# Mutating a nanobody against an Alcaligenaceae iron-binding protein

The target was an iron-binding protein from Alcaligenaceae, possibly a single domain of it: MRYNAQVESYFKQPEHAGVIAIATAKAGSALAGSVQEGAAIKLSLGVDESGVIQQARFQAYGCGATIAAAEYACRWAEGKPVEQLASLTSAELMQALDLPAVKLHSAILAVEVLRDAGSKIVPSQGE

The starting binder was a nanobody (VHH) of 113 residues: QVQLQESGGGLVQAGGSLRLSCAASGNTFNLYYLGWYRQAPGKEREFVAAISTSGNTYYADSVKGRFTISRDNAKNTVYLQMNSLKPEDTAVYYCASFGGRYWGQGTQVTVSS

Modelled complex:
Amino acid sequence: MRYNAQVESYFKQPEHAGVIAIATAKAGSALAGSVQEGAAIKLSLGVDESGVIQQARFQAYGCGATIAAAEYACRWAEGKPVEQLASLTSAELMQALDLPAVKLHSAILAVEVLRDAGSKIVPSQGE
Amino acid sequence: QVQLQESGGGLVQAGGSLRLSCAASGNTFNLYYLGWYRQAPGKEREFVAAISTSGNTYYADSVKGRFTISRDNAKNTVYLQMNSLKPEDTAVYYCASFGGRYWGQGTQVTVSS
Repeated sequence: MRYNAQVESYFKQPEHAGVIAIATAKAGSALAGSVQEGAAIKLSLGVDESGVIQQARFQAYGCGATIAAAEYACRWAEGKPVEQLASLTSAELMQALDLPAVKLHSAILAVEVLRDAGSKIVPSQGE
Repeated sequence: QVQLQESGGGLVQAGGSLRLSCAASGNTFNLYYLGWYRQAPGKEREFVAAISTSGNTYYADSVKGRFTISRDNAKNTVYLQMNSLKPEDTAVYYCASFGGRYWGQGTQVTVSS
């Protein structure tokens, strides 16, 4: 399976892979899928006091489409209010990355984990 | 190790219905999503439907409103109820883990006009 240049860039050099690097007023994280299943995304959000996403980061296991979908979701989410996270659909993500239909599961995982992380946002404990 | 076994395929007239079953065995307690894929002759394998252990469902646009996925966690079995079948639904249907690590052998569904 051949991916377009954007997808290849995202999975080869995923700028949002990793963990939250800055202290924020609120944070949340979620996991979708599992390593046993062959695809998993853990996504973390750092959110300011007004509810705007300041940083999004992910750790993923799976094919290049799974990594690219997670990278896209993080890029899409940064700068947005948490309440807007439900507006990203798997169909929009598939279209944006021009992913083949067989990779719809990658888009579903990314959208689901983003929404789940948003629903789990609580005040940061501080360290 | 996870093994997946499909059943319920067959020949049906357009407009008809079939119910596919996928029994999962082995070490299944960490499988959060199970689903169905299909492959028609000369086409790439495509996603059809998936269900999480909590009951969240996902469908390809081509089957929404006609297919229903369900899950019996006590039996480790996932079902695909296929209604209003069309000739273009003709394919081998595979049960699979969501990330594609485990696949069943496939069951043929043929929809005649």

The target site included a stretch from Ala32 to Ala39, containing Gln36 and Glu37, and a helical face bearing Leu104, His105, Ile108, Glu112 and Asp116, along with Tyr61 and Ser90. Numbering runs sequentially along each chain and follows no antibody scheme. All structures and binding outcomes here were computed, and none was measured.

## 1. Phe29Lys, Thr53Ser and Asn56Gly

The first design changed Phe29 in the CDR1 binding loop and shortened Thr53 and Asn56 in CDR2. The starting nanobody could not be placed reliably on the target, so the old residues had no assignable contacts.

Predicted binding was stronger, and this design became the parent, the best so far and the base for further mutations. A defined complex emerged, although none of the new residues touched the target consistently. The benefit may have come through loop shape, and no single mutation could be credited.

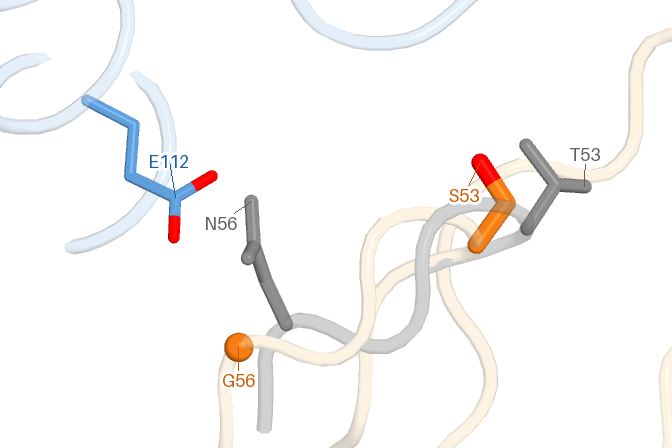
Asn56Gly and Thr53Ser near target Glu112, with old side chains in gray, new ones in orange and target residues in blue. Dashes in these pictures mark polar contacts in a single prediction; some don't hold up in repeat predictions, and the text doesn't count them.

## 2. Thr28Ile, Tyr32Phe and Gly99Thr

In the parent's CDR1, Thr28 had no lasting contact, while Tyr32 lay against target Gly33, Ser34 and Glu37 and hydrogen-bonded to that glutamate through its backbone. Gly99 in CDR3 shared a backbone-to-backbone hydrogen bond with target Glu37.

The result was a predicted loss, and the parent was kept. The variant had no dependable binding position, and this design alone could not separate the effects of its mutations.

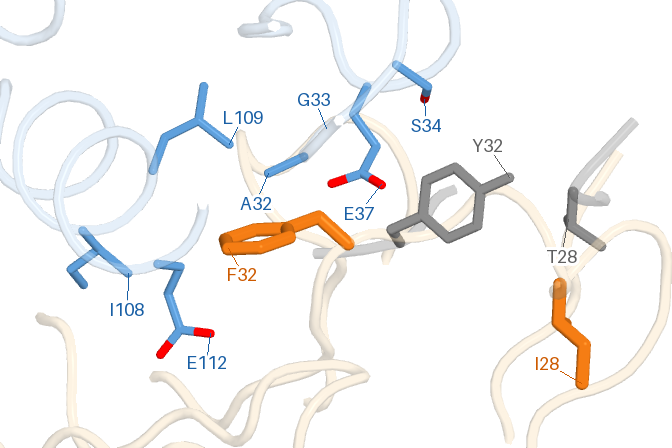
Tyr32Phe and Thr28Ile, with target residues including Gly33, Ser34 and Glu37.

## 3. Leu31Ile, Tyr33Arg, Tyr58Trp and Gly99Thr

Binder Leu31 had rested on target Glu37, to which the backbones of binder Tyr33 and Gly99 were hydrogen-bonded. Tyr33 also contacted target Gly33, Leu109 and Glu112, and Tyr58 in CDR2 met target Ile108 and Glu112. Both tyrosines hydrogen-bonded to Glu112.

Predicted binding was much weaker, and the set was dropped. No reliable complex remained. Replacing both tyrosine partners of target Glu112 was a plausible cost, though neither change was isolated.

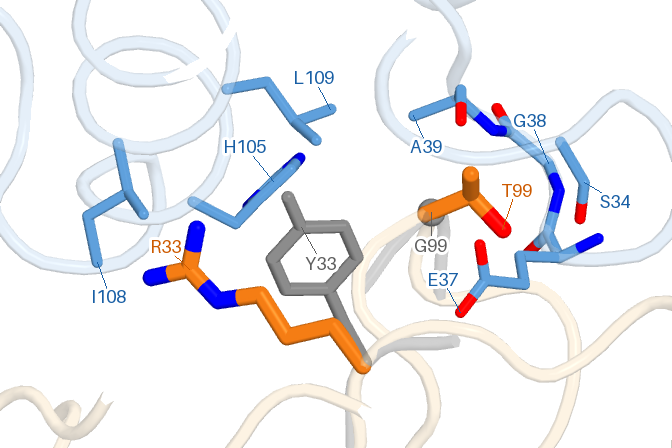
Tyr33Arg and Gly99Thr laid onto the parent's pose, with target residues including Glu37, His105 and Leu109.

## 4. Gly99Thr

This design changed only binder Gly99, adding a branched side chain where the CDR3 backbone bonded to that of target Glu37.

It gave a predicted loss and was set aside, its placement on the target uncertain. Glycine permits close approaches and unusual backbone angles, so this parent's arrangement may have left little room for threonine.

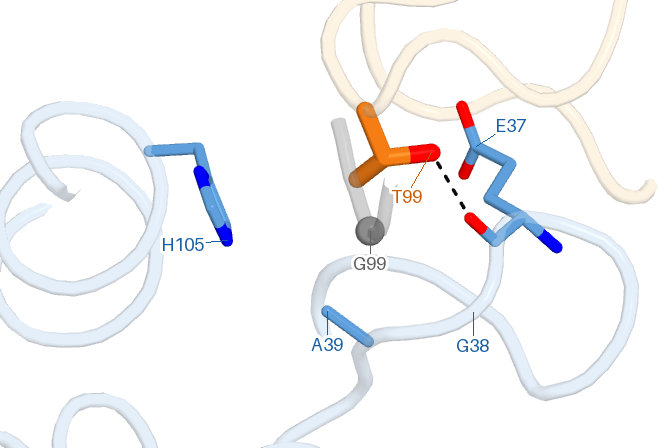
Gly99Thr beside target Glu37, Gly38, Ala39 and His105.

## 5. Tyr32Phe

The mutation removed just the hydroxyl from binder Tyr32, which had lain along target Gly33, Ser34 and Glu37.

Binding was predicted to weaken, and the parent stood. The nanobody no longer had a well-defined position. The contacts did not explain this, since the tyrosine's hydrogen bond came from its backbone, which phenylalanine shares.

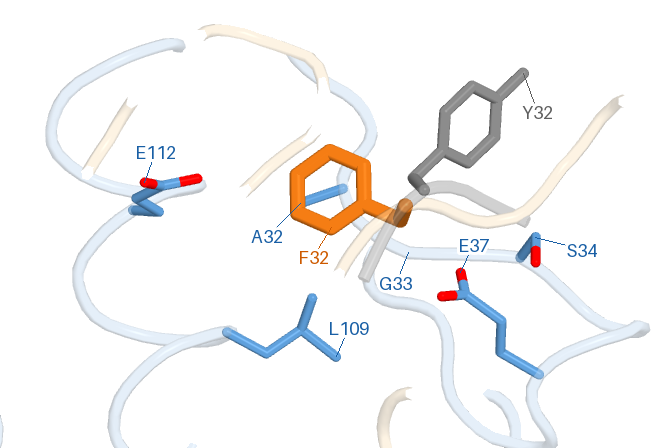
Tyr32Phe with target Ala32, Gly33, Ser34, Glu37, Leu109 and Glu112.

## 6. Phe98Leu

Phe98 in CDR3 had sat against His105, Ile108 and Leu109 on the target helix. Leucine kept the position hydrophobic but made it smaller and nonaromatic.

A large predicted loss followed, and the design was discarded. It yielded no trustworthy complex. With this parent's surrounding residues, the broad ring was probably needed to fill the space against the helix.

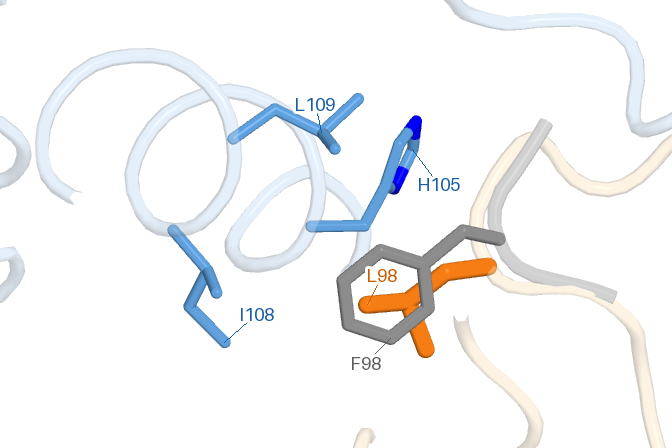
Phe98Leu superimposed on the parent's pose, beside target His105, Ile108 and Leu109.

## 7. Arg101Lys

Arg101 in CDR3 had hydrogen-bonded to target Tyr61 and the backbone of target Val35, while leaning on Glu37 and Gly38 of the same stretch. Lysine preserved its positive charge.

Predicted binding was weaker, so arginine stayed. The variant's contacts could not be assigned reliably. Charge alone seemed insufficient, perhaps because arginine's flat guanidinium group can bridge acceptors that lysine's compact amine cannot.

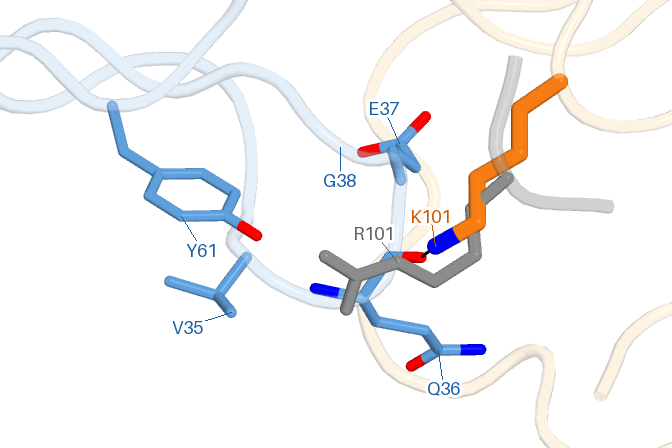
Arg101Lys with target Val35, Gln36, Glu37, Gly38 and Tyr61.

## 8. Ser97Val

Ser97 in CDR3 had touched target Glu37 and hydrogen-bonded to its backbone. Valine put a branched hydrocarbon in its place.

The predicted loss was large, and serine was retained. No convincing bound arrangement was found. Valine likely both removed the hydrogen bond and crowded a polar stretch of target backbone.

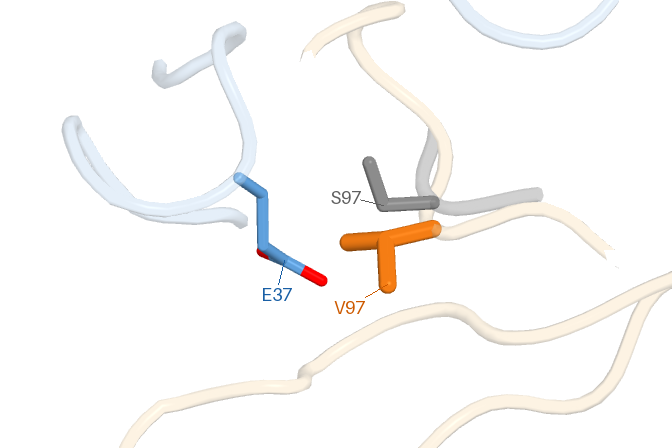
Ser97Val laid onto the parent's pose next to target Glu37.

## 9. Thr28Ile, Tyr33Ser, Ser54Leu and Phe98Leu

Binder Thr28 and Ser54 had made no persistent contacts. Binder Tyr33 had touched target Gly33, Leu109 and Glu112, with hydrogen bonds to Glu37 and Glu112, and binder Phe98 had covered target His105, Ile108 and Leu109.

Together the mutations brought a predicted gain, and all four passed into the new parent. Leu54 reached target Asp116, Ser33 kept the backbone bond to target Glu37, and Leu98 met target His105 and Leu109. Ile28 still had no steady partner.

Binder Tyr32 shifted its packing from target Ser34 and Glu37 toward target Ala32 and Leu109, and gained a hydrogen bond to Glu112, while binder Asn30 left target Gln36. Tyr32 thus appeared to take over part of the role of Tyr33. That rearrangement might explain why Phe98Leu, costly alone, was tolerated here.

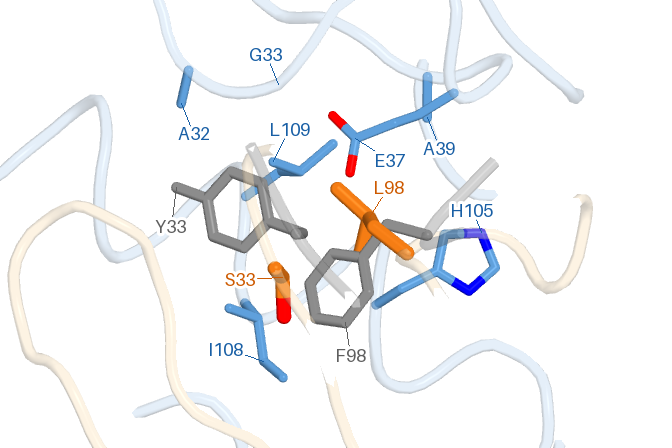
Phe98Leu and Tyr33Ser, with target residues including Glu37, His105, Ile108 and Leu109.

## 10. Arg101Tyr

In the new parent, binder Arg101 hydrogen-bonded to the backbone of target Gln36 and lay against target Glu37. Tyrosine substituted a neutral, rigid ring.

Predicted binding fell sharply, leaving the parent in place. The complex became too uncertain to read. As with lysine, the replacement probably lacked arginine's hydrogen-bonding geometry, and it also removed a positive charge near the glutamate.

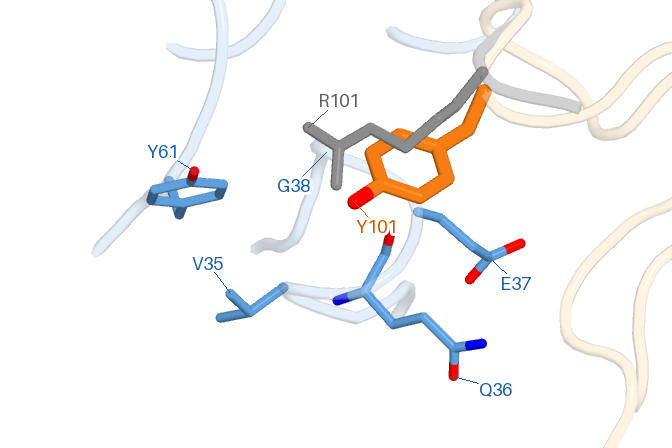
Arg101Tyr overlaid on the parent's pose, with target Val35, Gln36, Glu37, Gly38 and Tyr61.

## 11. Leu31Met

Leu31 in CDR1, which had packed against target Glu37, became the unbranched and more flexible methionine.

This produced a large predicted loss and was not kept. Met31 only grazed target Glu37, and its neighbour Tyr32 lost its packing with target Ala32, Gly33 and Leu109. Leucine's shape may have held this part of CDR1 in position, giving it an influence beyond its own contact.

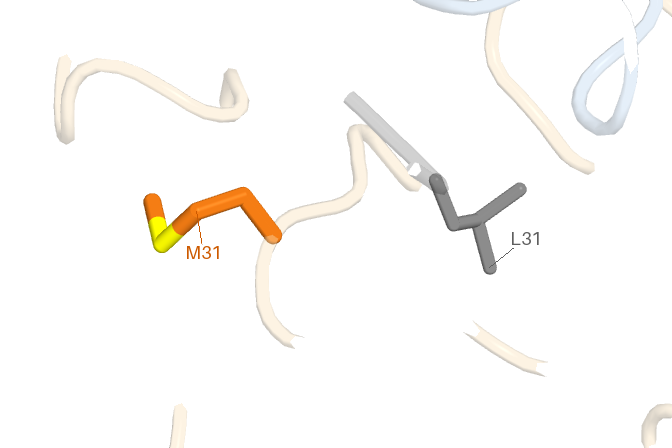
Leu31Met with the parent binder laid onto the new pose, and no target residue near enough to be drawn.

## 12. Tyr32Arg, Ser33Thr and Arg101Lys

Binder Tyr32 had spanned target Ala32, Gly33, Leu109 and Glu112, hydrogen-bonding to the last. Its backbone and that of binder Ser33 bonded to target Glu37, while binder Arg101 engaged target Gln36 and Glu37.

The combination was predicted to bind far more weakly and was abandoned. It could not be positioned with confidence. Losing the ring and repeating the lysine substitution of design 7 were both plausible causes, but their shares were unknown.

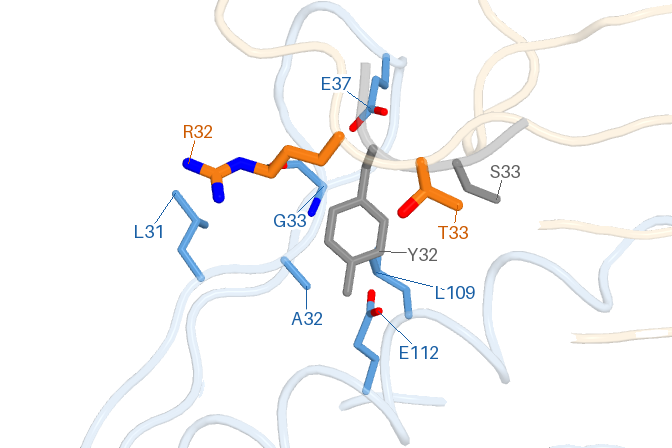
Tyr32Arg and Ser33Thr, with target residues including Ala32, Gly33, Glu37 and Glu112.

## 13. Tyr32His

Histidine placed a smaller, more polar ring at binder position 32, where tyrosine had reached from target Ala32 and Gly33 across to Leu109 and Glu112.

Predicted binding was much weaker, and the parent was unchanged. His32 kept only the backbone bond to target Glu37. Binder Ser97 regained its contacts with that glutamate, and binder Arg101 touched target Gly38 but lost its bond to target Gln36. Histidine was probably too short and polar to reproduce the tyrosine's packing.

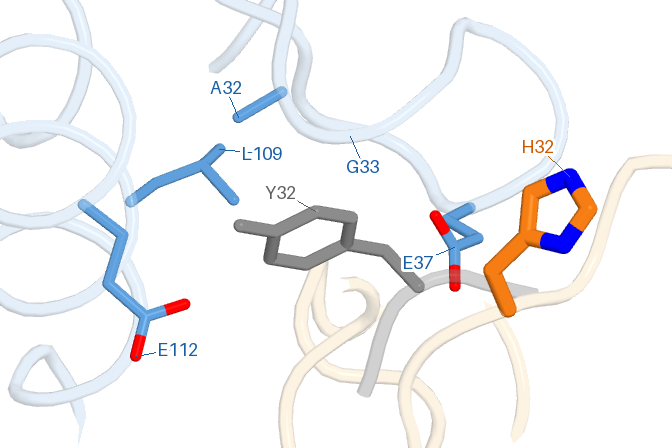
Tyr32His with target Ala32, Gly33, Glu37, Leu109 and Glu112.

## 14. Gly99Thr

The mutation from design 4 was made on the parent from design 9, in which binder Gly99 only brushed target Glu37 and His105.

This time there was a predicted gain, and the design became the parent. Thr99 hydrogen-bonded to the backbone of target Glu37 and packed against both Glu37 and His105. Binder Tyr32 moved off target Ala32 onto Gln36 and Glu37, hydrogen-bonding to Gln36. Binder Asn30 lost a backbone bond to target Ser34, and binder Leu31 came away from target Glu37.

Threonine seemed to fill a gap in this parent, whereas in the earlier one it had replaced a glycine already bonded to the target.

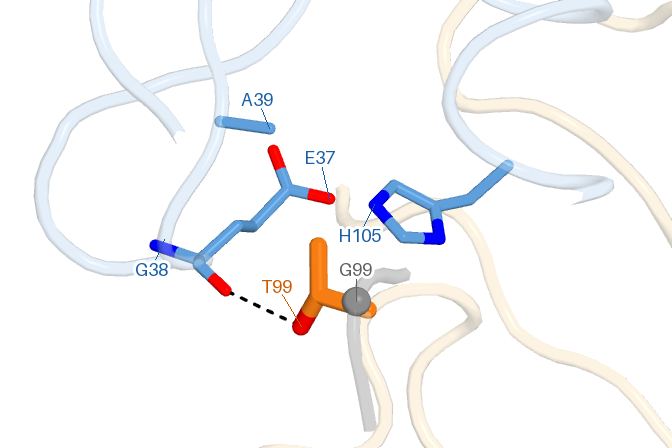
Gly99Thr among target Glu37, Gly38, Ala39 and His105.

## 15. Tyr32Phe

Binder Tyr32 now rested on target Gln36 and Glu37, with a hydrogen bond to Gln36. Its hydroxyl was removed, as in design 5.

Predicted binding strengthened, and Phe32 was carried forward. The ring kept its packing without the hydrogen bond. Binder Lys29 gained a backbone bond to target Gln36, and binder Asn30 settled against target Ser34. In this ring position the hydroxyl appeared dispensable, and its removal may have freed the glutamine to pair with the CDR1 backbone.

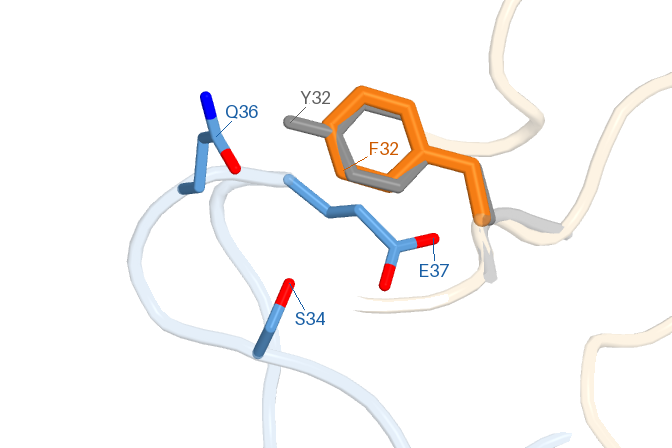
Tyr32Phe beside target Ser34, Gln36 and Glu37.

## 16. Asn30Gly

This mutation removed the side chain of Asn30 in CDR1, which had been in contact with target Ser34.

Predicted binding was essentially unchanged, and the parent was retained. Gly30 had no lasting contact with the target, which suggested that the asparagine's packing contributed little.

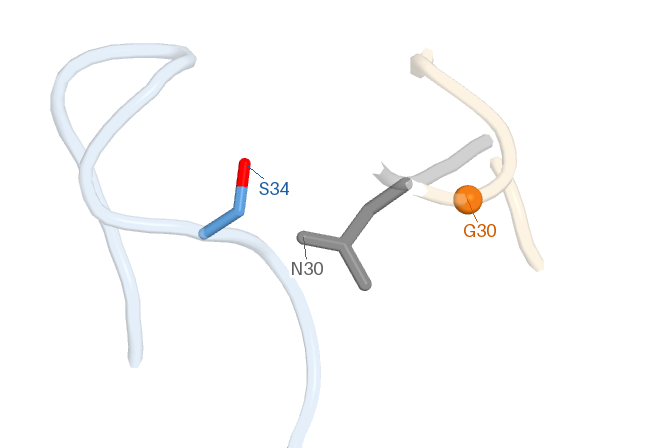
Asn30Gly next to target Ser34.

## 17. Gly56Asp

Gly56 in CDR2 had made only glancing contact with target Glu112. Aspartate added a short, negatively charged side chain.

The outcome was a large predicted loss, and glycine stayed. Asp56 formed a salt bridge with target Arg115 but also pressed against the like-charged target Glu112. Repulsion between the carboxylates probably outweighed the new ion pair.

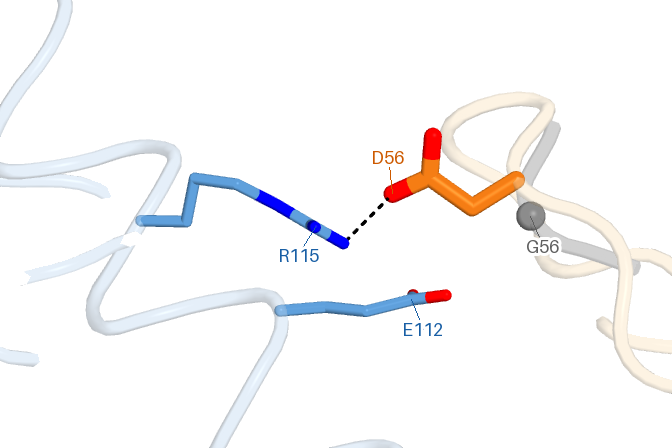
Gly56Asp with target Glu112 and Arg115.

## The final design

Design 15 was the best overall, with much stronger predicted binding than the start and a confidently modelled interface. It carried Thr28Ile, Phe29Lys, Tyr32Phe, Tyr33Ser, Thr53Ser, Ser54Leu, Asn56Gly, Phe98Leu and Gly99Thr.

Final sequence: QVQLQESGGGLVQAGGSLRLSCAASGNIKNLFSLGWYRQAPGKEREFVAAISSLGGTYYADSVKGRFTISRDNAKNTVYLQMNSLKPEDTAVYYCASLTGRYWGQGTQVTVSS

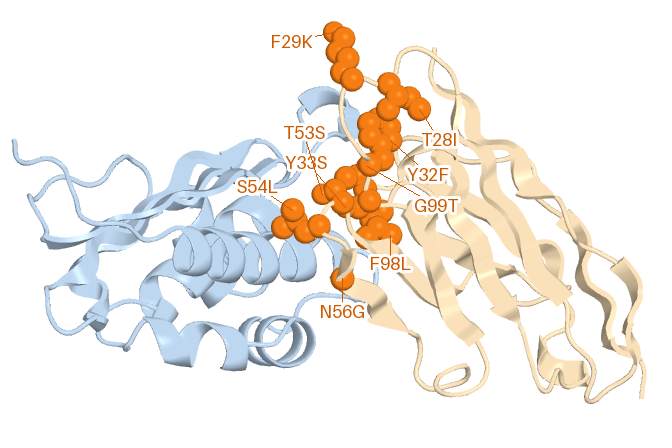
The whole final complex, with the target in pale blue, the binder in pale orange and side chains that differ from the start as orange spheres.

## What this target wants from a binder

The predictions favored hydrogen bonds around target Gln36 and Glu37, largely involving backbone on one side or the other. In the final model, the backbones of binder Asn27 and Lys29 bonded to Gln36, and that of binder Ser33 to Glu37. Binder Thr99, Arg101 and Tyr102 bonded to the target backbone between Val35 and Glu37. Arginine was preferred to lysine or tyrosine at 101, and position 32 did best with a six-membered aromatic ring.

Along the target helix, the favored design combined packing with neutral hydrogen-bond donors. Binder Ser52 and Tyr58 bonded to target Glu112, and Tyr58 also lay on target Ile108. Binder Leu54 covered target Glu112 and Asp116, and framework Phe47 met target Leu104. These roles came from the model and were not tested by single mutations.

The predictions argued against an acid at binder position 56, beside target Glu112, and, in the parents tested, against valine for Ser97 or methionine for Leu31. Other preferences depended on the neighbours. Binder Phe32, Leu98 and Thr99 each weakened predicted binding alone in an early parent, yet all belonged to the best design, alongside the small Ser33 and the added Leu54.